# Antibody Fv design against a DUF2442 domain-containing protein

The target is a DUF2442 domain-containing protein from Eubacteriales.

Target sequence: MYIIDGIAYASQKMQETFVTAVKPLDDMMMIVTFGSGEKRLYDASQLLDFPAFQPLKDETVFMNAKVEYGVVTWADGEIDIAPETMYENSYEYQ

Starting Fv, numbered sequentially along each chain: VH: EVQLVESGAEVKKPGASVKVSCKASGYTFTRYLMHWVRQAPGQRLEWMGWIDPEKGKTKYSQKFQDRVTITRDTSASTAYMELSSLRSEDTAIYYCARLVTFFYLSPFTSEDDDTDYWGQGTLVTVSS VL: QSALTQPASVSGSPGQSITISCTGTSSDIGLFYYVSWFQQHPGKAPKLMLYDTSTRASGVSSRFSGSKSGNTASLTISGLQAEDEADYYCSSYATGRKVVFGGGTKLTVL

Predicted starting complex, target first:
């Protein structure tokens, strides 16, 4: 993804933040693989500050993360987050 | 020339169901979500749901999820929206639309998605 | 599903600039990257003006611009013209890839 002054470009840049794989880990951490091939480490516990994400407190719900349409989802697609938000709030991973 | 052509106006009684069709042409029907949006007279736009025409997967607004069913026939490039247990407040214009969205059905879709396309709208009137 | 707040009406004179705001809730915070703006004239289907917060749809005048700060997106129309008089709706996503519209803003050109 390519952002200038908060502006996202929809075509090619969106494909680079398109999520291709996710691996949930202990302590609400997860490894996220993006369309560029880049892997990043995301701390999902920060989502617990928001009411819509409270179900992630249940480890079974959190550990059942999936990727649908390039987006990380939980609870059979009822909970998700923008891929750009995950990328911008994640750490380098290898 | 993307076109979305909806079925004709309907008059229904409370408790009945209505099924509106939306025939797409001018693009690959299975590569884009199809949305349904309604607007009661003088009221705001209300999103009802979308369908992935390739997979048949749907998402519905919580408001409508108990009464709406969105389907498609890929061989006819046609989407359908059925709303059951109709009430007078369901009187509205029902649109199908191909909207620009942040998620794409394929990371390699290169078609020009820089605008939307809407059906002409289908007026559904619910009266006793 | 009124998760996005817009002013009910705004007005301006020809040639002026006006701004319409669209404010999301905390449940939208993770998805408030994909704000779209629609123009609707009476009796017509909506027309996309902007998507992805600030990208103009095909054929849309450069007089229309968009921005975002935090949980508030803005549509700005410069050089206001009589034909800009219409209803304007923002949209974004709620969690679960569901679409949400704002309540709409009636723009009057005086």
């Amino acid at each position: 993804m390519y952002i200038i002054d908060g502006i996202a470009y929809a075509s090619q840049k969106m494909q680079e933040t398109f999520v291709t794989a996710v691996k949930p880990l202990d302590d609400m951490m997860m490894i996220v693989t993006f369309g560029s091939g880049e892997k990043r480490l995301y701390d999902a516990s920060q989502l617990l500050d928001f009411p819509a994400f409270q179900p992630l407190k249940d480890e079974t719900v959190f550990m059942n993360a999936k990727v649908e349409y390039g987006v990380v989802t939980w609870a059979d697609g009822e909970i998700d987050i923008a891929p750009e938000t995950m990328y911008e709030n994640s750490y380098e991973y290898q | 020339e993307v076109q979305l052509v909806e079925s004709g106006a309907e008059v229904k009684k409370p408790g009945a169901s209505v099924k509106v069709s939306c025939k797409a042409s001018g693009y690959t029907f299975t590569r884009y979500l199809m949305h349904w949006v309604r607007q009661a007279p003088g009221q705001r736009l209300e999103w009802m749901g979308w369908i992935d025409p390739e997979k048949g997967k749907t998402k519905y607004s919580q408001k409508f999820q108990d009464r709406v069913t969105i389907t498609r026939d890929t061989s006819a490039s046609t989407a359908y929206m059925e709303l059951s247990s109709l009430r007078s407040e369901d009187t509205a214009i029902y649109y199908c639309a191909r909207l620009v969205t942040f998620f794409y059905l394929s990371p390699f879709t290169s078609e020009d998605d820089d605008t939307d396309y809407w059906g002409q709208g289908t007026l559904v009137t619910v009266s006793s | 599903q009124s998760a996005l707040t817009q002013p009910a009406s705004v007005s301006g004179s020809p040639g002026q600039s006006i701004t319409i705001s669209c404010t999301g809730t905390s449940s939208d915070i993770g998805l408030f990257y994909y704000v779209s703006w629609f123009q609707q004239h009476p009796g017509k289907a909506p027309k996309l003006m902007l998507y992805d917060t600030s990208t103009r749809a095909s054929g849309v005048s450069s007089r229309f611009s968009g921005s975002k700060s935090g949980n508030t997106a803005s549509l700005t129309i410069s050089g206001l013209q009589a034909e800009d008089e219409a209803d304007y709706y923002c949209s974004s996503y709620a969690t679960g890839r569901k679409v949400v519209f704002g309540g709409g803003t009636k723009l009057t050109v005086l």

All structures and effects on binding are computed estimates, and none has been tested experimentally.

Round 1. With VL I29→V, predicted binding holds about steady. The isoleucine, in CDR-L1, rests against target F50, while the shorter valine has no stable contact. The pose shifts and adds packing elsewhere, including VH F103 against target V71, which may offset the loss. The starting design is kept.

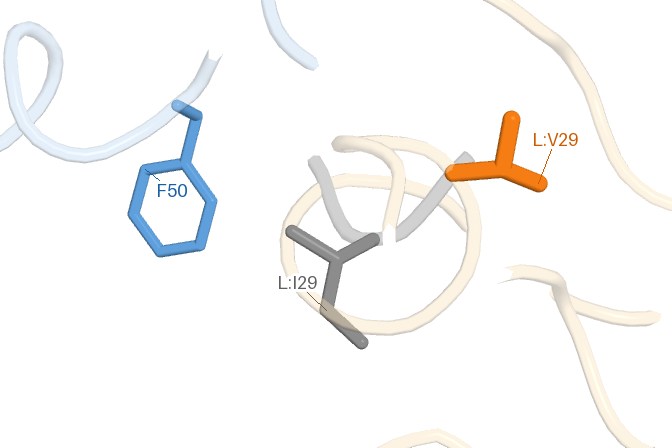
VL I29→V near target F50, with the old side chain in gray, the new one in orange and the target in blue. Only one of the repeated predictions is pictured each time, with dashes for its possible hydrogen bonds; the text counts only contacts that most of the models share.

Round 2. Once VL G96→K is in the sequence, predicted affinity is lower. The backbone of this CDR-L3 glycine hydrogen-bonds to target D80. The lysine variant cannot be placed reliably, so its contacts are unknown. A positive charge might seem suited to this acidic patch, but the loop may need glycine's small size or backbone freedom. The glycine stays.

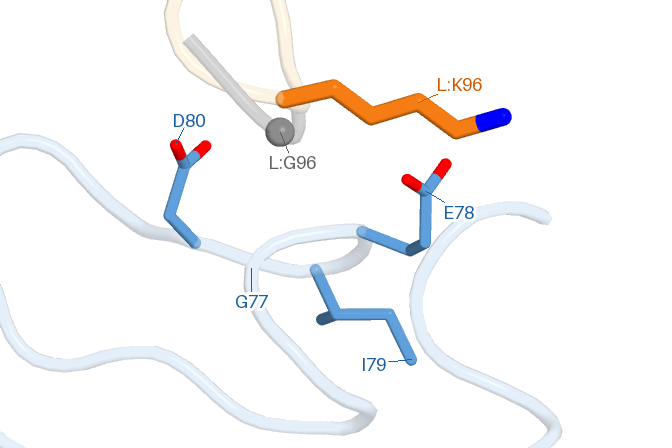
VL G96→K with target G77, E78, I79 and D80.

Round 3. VH L33→I, in CDR-H1, favors binding in the model. Neither side chain touches the target steadily at this stage, but the pose shifts and VL R97 gains a hydrogen bond to the backbone of target G77. The benefit is probably indirect, perhaps from the β-branched isoleucine changing how the neighboring loops sit. This becomes the best design so far.

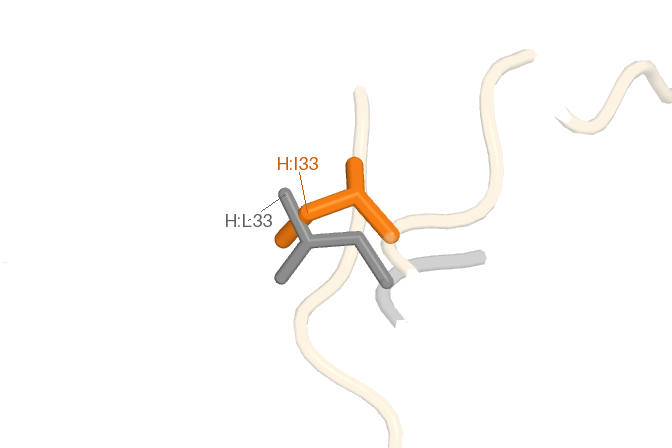
VH L33→I, with no target residue close enough to draw.

Round 4. VL Y93→K appears to compromise predicted binding. The CDR-L3 tyrosine has no lasting target contact, whereas the lysine forms a salt bridge with target D80. However, the binder moves, separating VH F102 from target V71 and P83 and ending the packing of VL Y34 against target E84. The salt bridge and some new packing elsewhere apparently fail to repay those losses, and the mutation is dropped.

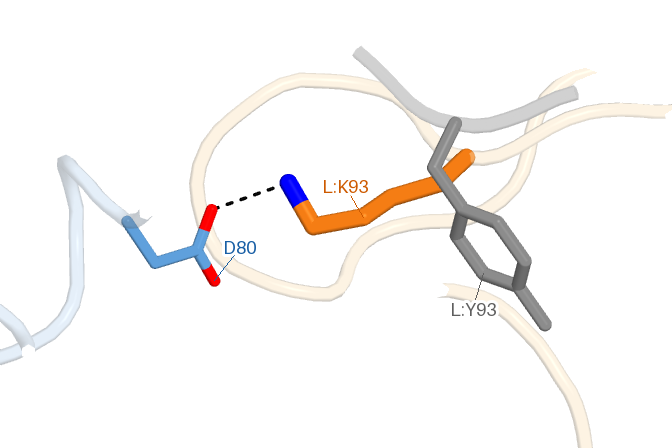
VL Y93→K with target D80.

Round 5. Swapping in VL I29→V, now alongside VH I33, is expected to leave an about equally good binder. In this pose neither isoleucine nor valine holds a target contact, so removing a methyl group plausibly matters little. The hydrogen bond from VL R97 to target G77 disappears at no evident cost. The best design so far is unchanged.

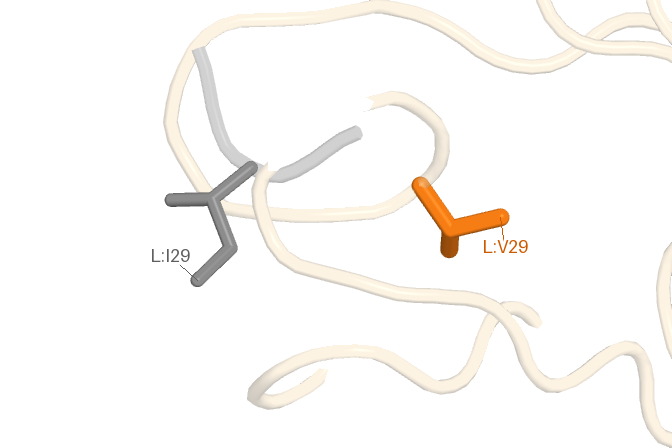
VL I29→V, with the old binder laid onto the new pose and no target residue near enough to draw.

Round 6. With VH D52→N, modeled binding drops. The CDR-H2 aspartate both hydrogen-bonds to and lies against target Y69, while the asparagine only grazes target D5 and I7. The pose changes, and VH F102 and F103 lose their packing on target V71, P83 and Y69, although VL picks up contacts. Because the two side chains are nearly the same size, the carboxylate itself probably matters, perhaps as the better acceptor for the tyrosine hydroxyl. The aspartate is retained.

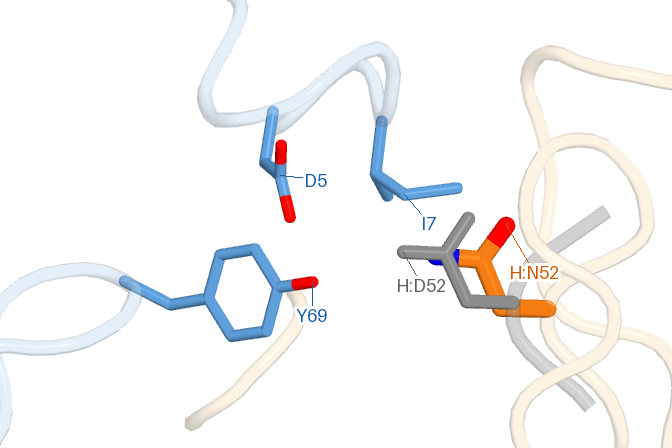
VH D52→N with target D5, I7 and Y69.

Round 7. Once VH K57→W is in place, computed affinity is lower. This CDR-H2 lysine makes a salt bridge with target E68 and leans on target Y69. Tryptophan preserves the Y69 contact but cannot pair with the glutamate, and in the shifted pose VL R97 trades its bond to target G77 for packing on target Y69. The lost charge pair is the likely cost, and the lysine stays.

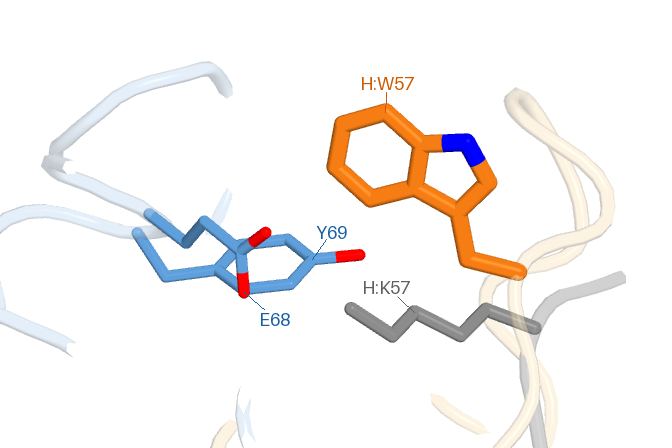
VH K57→W with target E68 and Y69.

Round 8. VH D52→Y strongly disfavors binding in the model. Where aspartate hydrogen-bonds to target Y69, the tyrosine variant yields no trustworthy pose from which to read contacts. Like asparagine, tyrosine removes the negative charge, and it also adds a bulky ring. Both results suggest that this position needs a small acidic side chain, and the mutation is discarded.

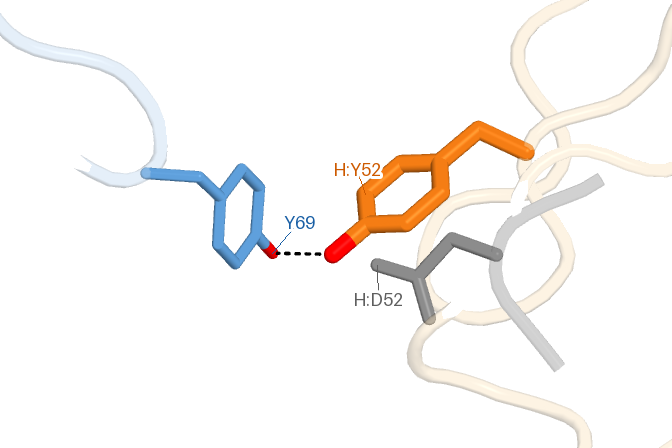
VH D52→Y with target Y69.

Round 9. VL R97→S appears roughly neutral in the prediction. The CDR-L3 arginine forms salt bridges with target E68 and D80 and a hydrogen bond to the backbone of target G77. Serine gives these up, but keeps the bond from its own backbone to target D80 and adds one from its hydroxyl. The backbone contact may therefore matter more here than the charge. The best design so far keeps its arginine.

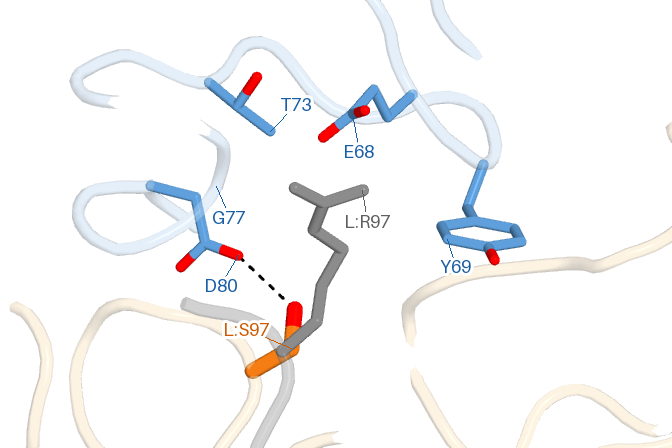
VL R97→S with target E68, Y69, T73, G77 and D80.

Round 10. Swapping in VH S106→G gives a stronger predicted binder. This CDR-H3 position hardly meets the target: serine brushes target F18, and glycine brushes target Y9. The pose shifts, however, so that VH R31 hydrogen-bonds to the backbone of target G6 and A8, and VH Y32 settles against target A8. VH F102 leaves target V71 and P83, and VH L105 leaves target Y69. Glycine's flexibility may permit a loop shape that brings CDR-H1 to the target's N-terminal segment. The mutation is carried forward with VH I33.

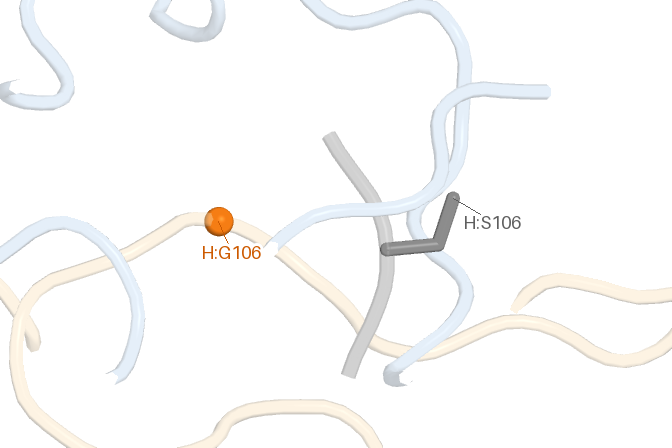
VH S106→G, with the old binder laid onto the new pose and no target residue within drawing range.

Round 11. With VL I29→V on this new background, modeled binding again holds about steady. Isoleucine now touches target F50 and F53, while valine reaches only F50. VH T109 also loses a hydrogen bond to the backbone of target A10. This hydrophobic patch seems to tolerate either side chain, and the isoleucine remains.

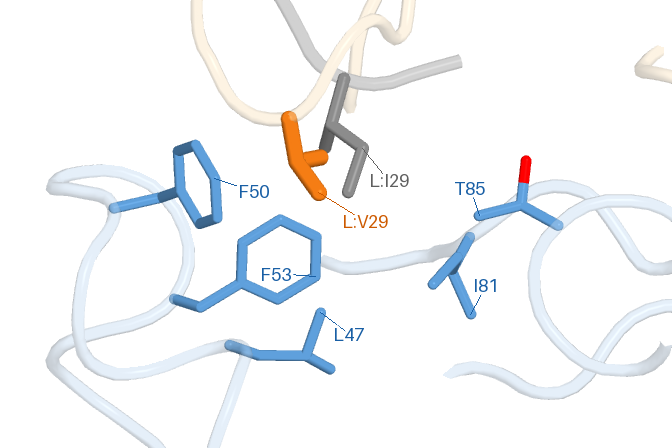
VL I29→V with target L47, F50, F53, I81 and T85.

Round 12. Once VL R97→M is introduced, predicted affinity is essentially unchanged. Methionine replaces the arginine's salt bridge to target E68 and contact with target G77 with packing against target Y69. Elsewhere, VH F103 and T109 lose contacts and VL Y33 gains packing on target A82. As with serine, the backbone bond to target D80 survives, which may explain why such different side chains are tolerated. The mutation is not carried forward.

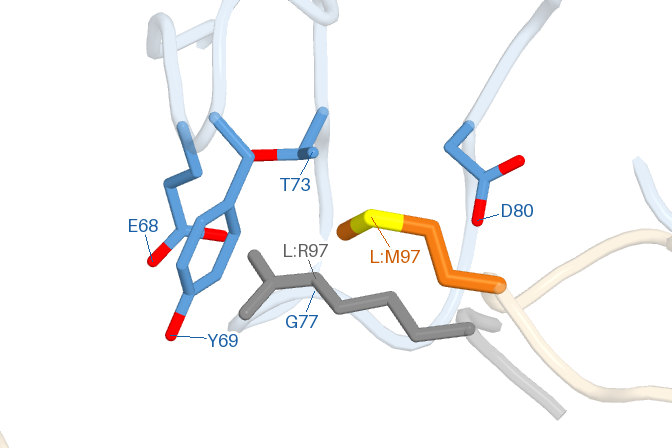
VL R97→M with target E68, Y69, T73, G77 and D80.

Round 13. VH S110→D, in CDR-H3, favors binding in the model. Serine has no steady partner on the target. Aspartate hydrogen-bonds to the backbone of target M1, S11 and Q12 and to the S11 side chain, while nestling against target A10 and S11. A backbone bond from VH F108 to target A10 replaces the bond made by VH T109. A carboxylate can accept hydrogen bonds from several backbone NH groups at once, which probably suits this target loop. This is the new best design so far.

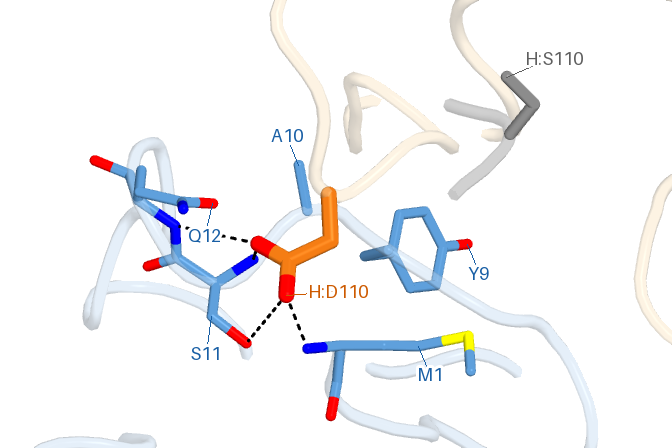
VH S110→D with target M1, Y9, A10, S11 and Q12, the old binder laid onto the new pose.

Round 14. VH P107→Y appears to weaken predicted binding. The CDR-H3 proline makes a backbone-to-backbone hydrogen bond with target A10. Tyrosine instead lies against target I7 and Y9, and neighboring VH F108 loses its own backbone bond to target A10. Proline's rigidity may hold this stretch in register with the target, a role the added packing does not seem to replace. The proline is kept.

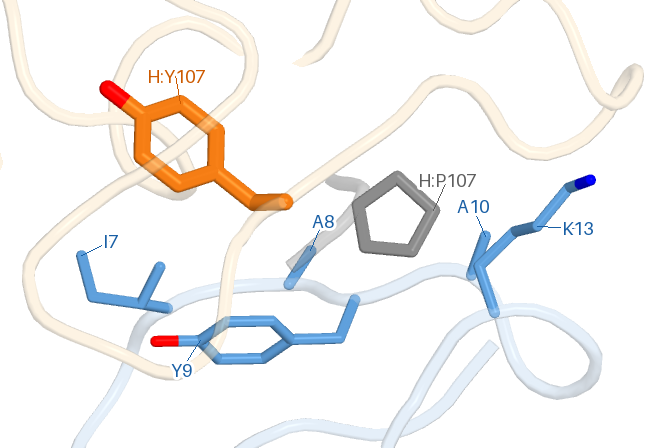
VH P107→Y with target I7, A8, Y9, A10 and K13.

Round 15. Swapping in VL G96→Y leaves a far weaker predicted binder. Tyrosine retains the glycine's backbone bond to target D80 and adds packing on target E78 and I79. Yet the pose shifts, and despite some gains elsewhere, VH R31 and Y32 lose their hold on target G6 and A8. Together with the lysine result, this suggests that a large side chain here disturbs how the Fv sits. The mutation is rejected.

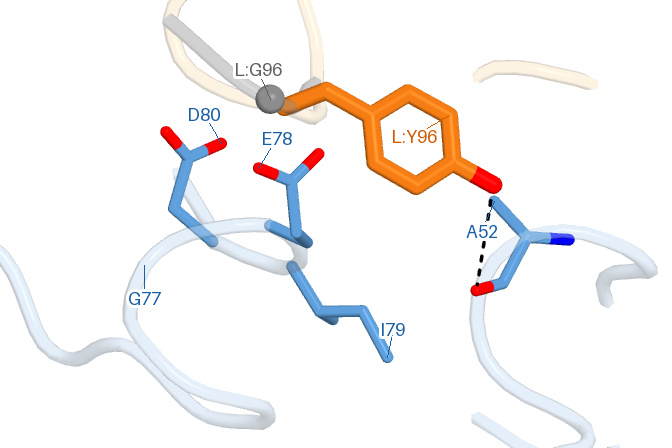
VL G96→Y with target A52, G77, E78, I79 and D80.

The best design overall is the one from round 13, carrying VH L33→I/S106→G/S110→D. It is predicted to bind far better than the starting design, with moderate confidence in the modeled interface.

Final Fv: VH: EVQLVESGAEVKKPGASVKVSCKASGYTFTRYIMHWVRQAPGQRLEWMGWIDPEKGKTKYSQKFQDRVTITRDTSASTAYMELSSLRSEDTAIYYCARLVTFFYLGPFTDEDDDTDYWGQGTLVTVSS VL: QSALTQPASVSGSPGQSITISCTGTSSDIGLFYYVSWFQQHPGKAPKLMLYDTSTRASGVSSRFSGSKSGNTASLTISGLQAEDEADYYCSSYATGRKVVFGGGTKLTVL

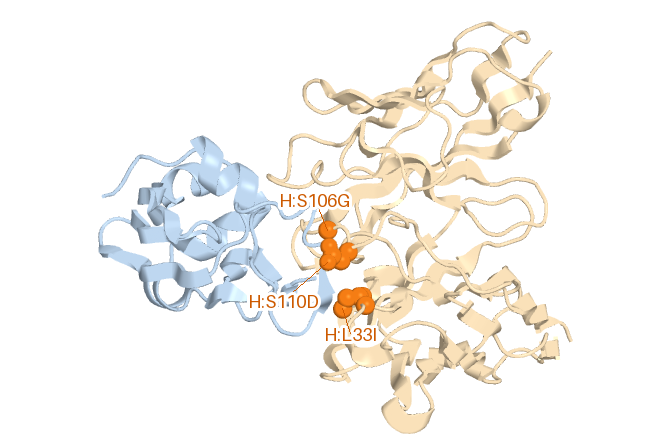
The whole final complex, with the target in pale blue, the binder in pale orange and the side chains that differ from the start as orange spheres.

The predictions favor a binder that engages the backbone of the target's N-terminal segment. VH R31 bonds to target G6 and A8, VH P107 and F108 pair with target A10, and VH D110 reaches target M1, S11 and Q12. The preferred side chains are a short acid at VH 110, glycine at VH 106, proline at VH 107 and isoleucine at VH 33, which ends up against target I7.

Around target E68 and Y69, the models favor aspartate at VH 52 for the hydrogen bond and lysine at VH 57 for the salt bridge. Target D80 is held by VL T95 and the backbones of VL G96 and R97, with glycine preferred at VL 96. The aromatic VH F103 and Y104 together cover target Y69, V71 and D80 to P83, though neither is tested by mutation. VL 97 accepts serine or methionine, and VL 29 accepts valine.

The predictions disfavor large side chains at VL 96, loss of the charge at VH 52 or VH 57, tyrosine at VH 107 and lysine at VL 93. In these models, a new salt bridge or aromatic contact at the mutated site has to be weighed against what the rest of the interface gives up.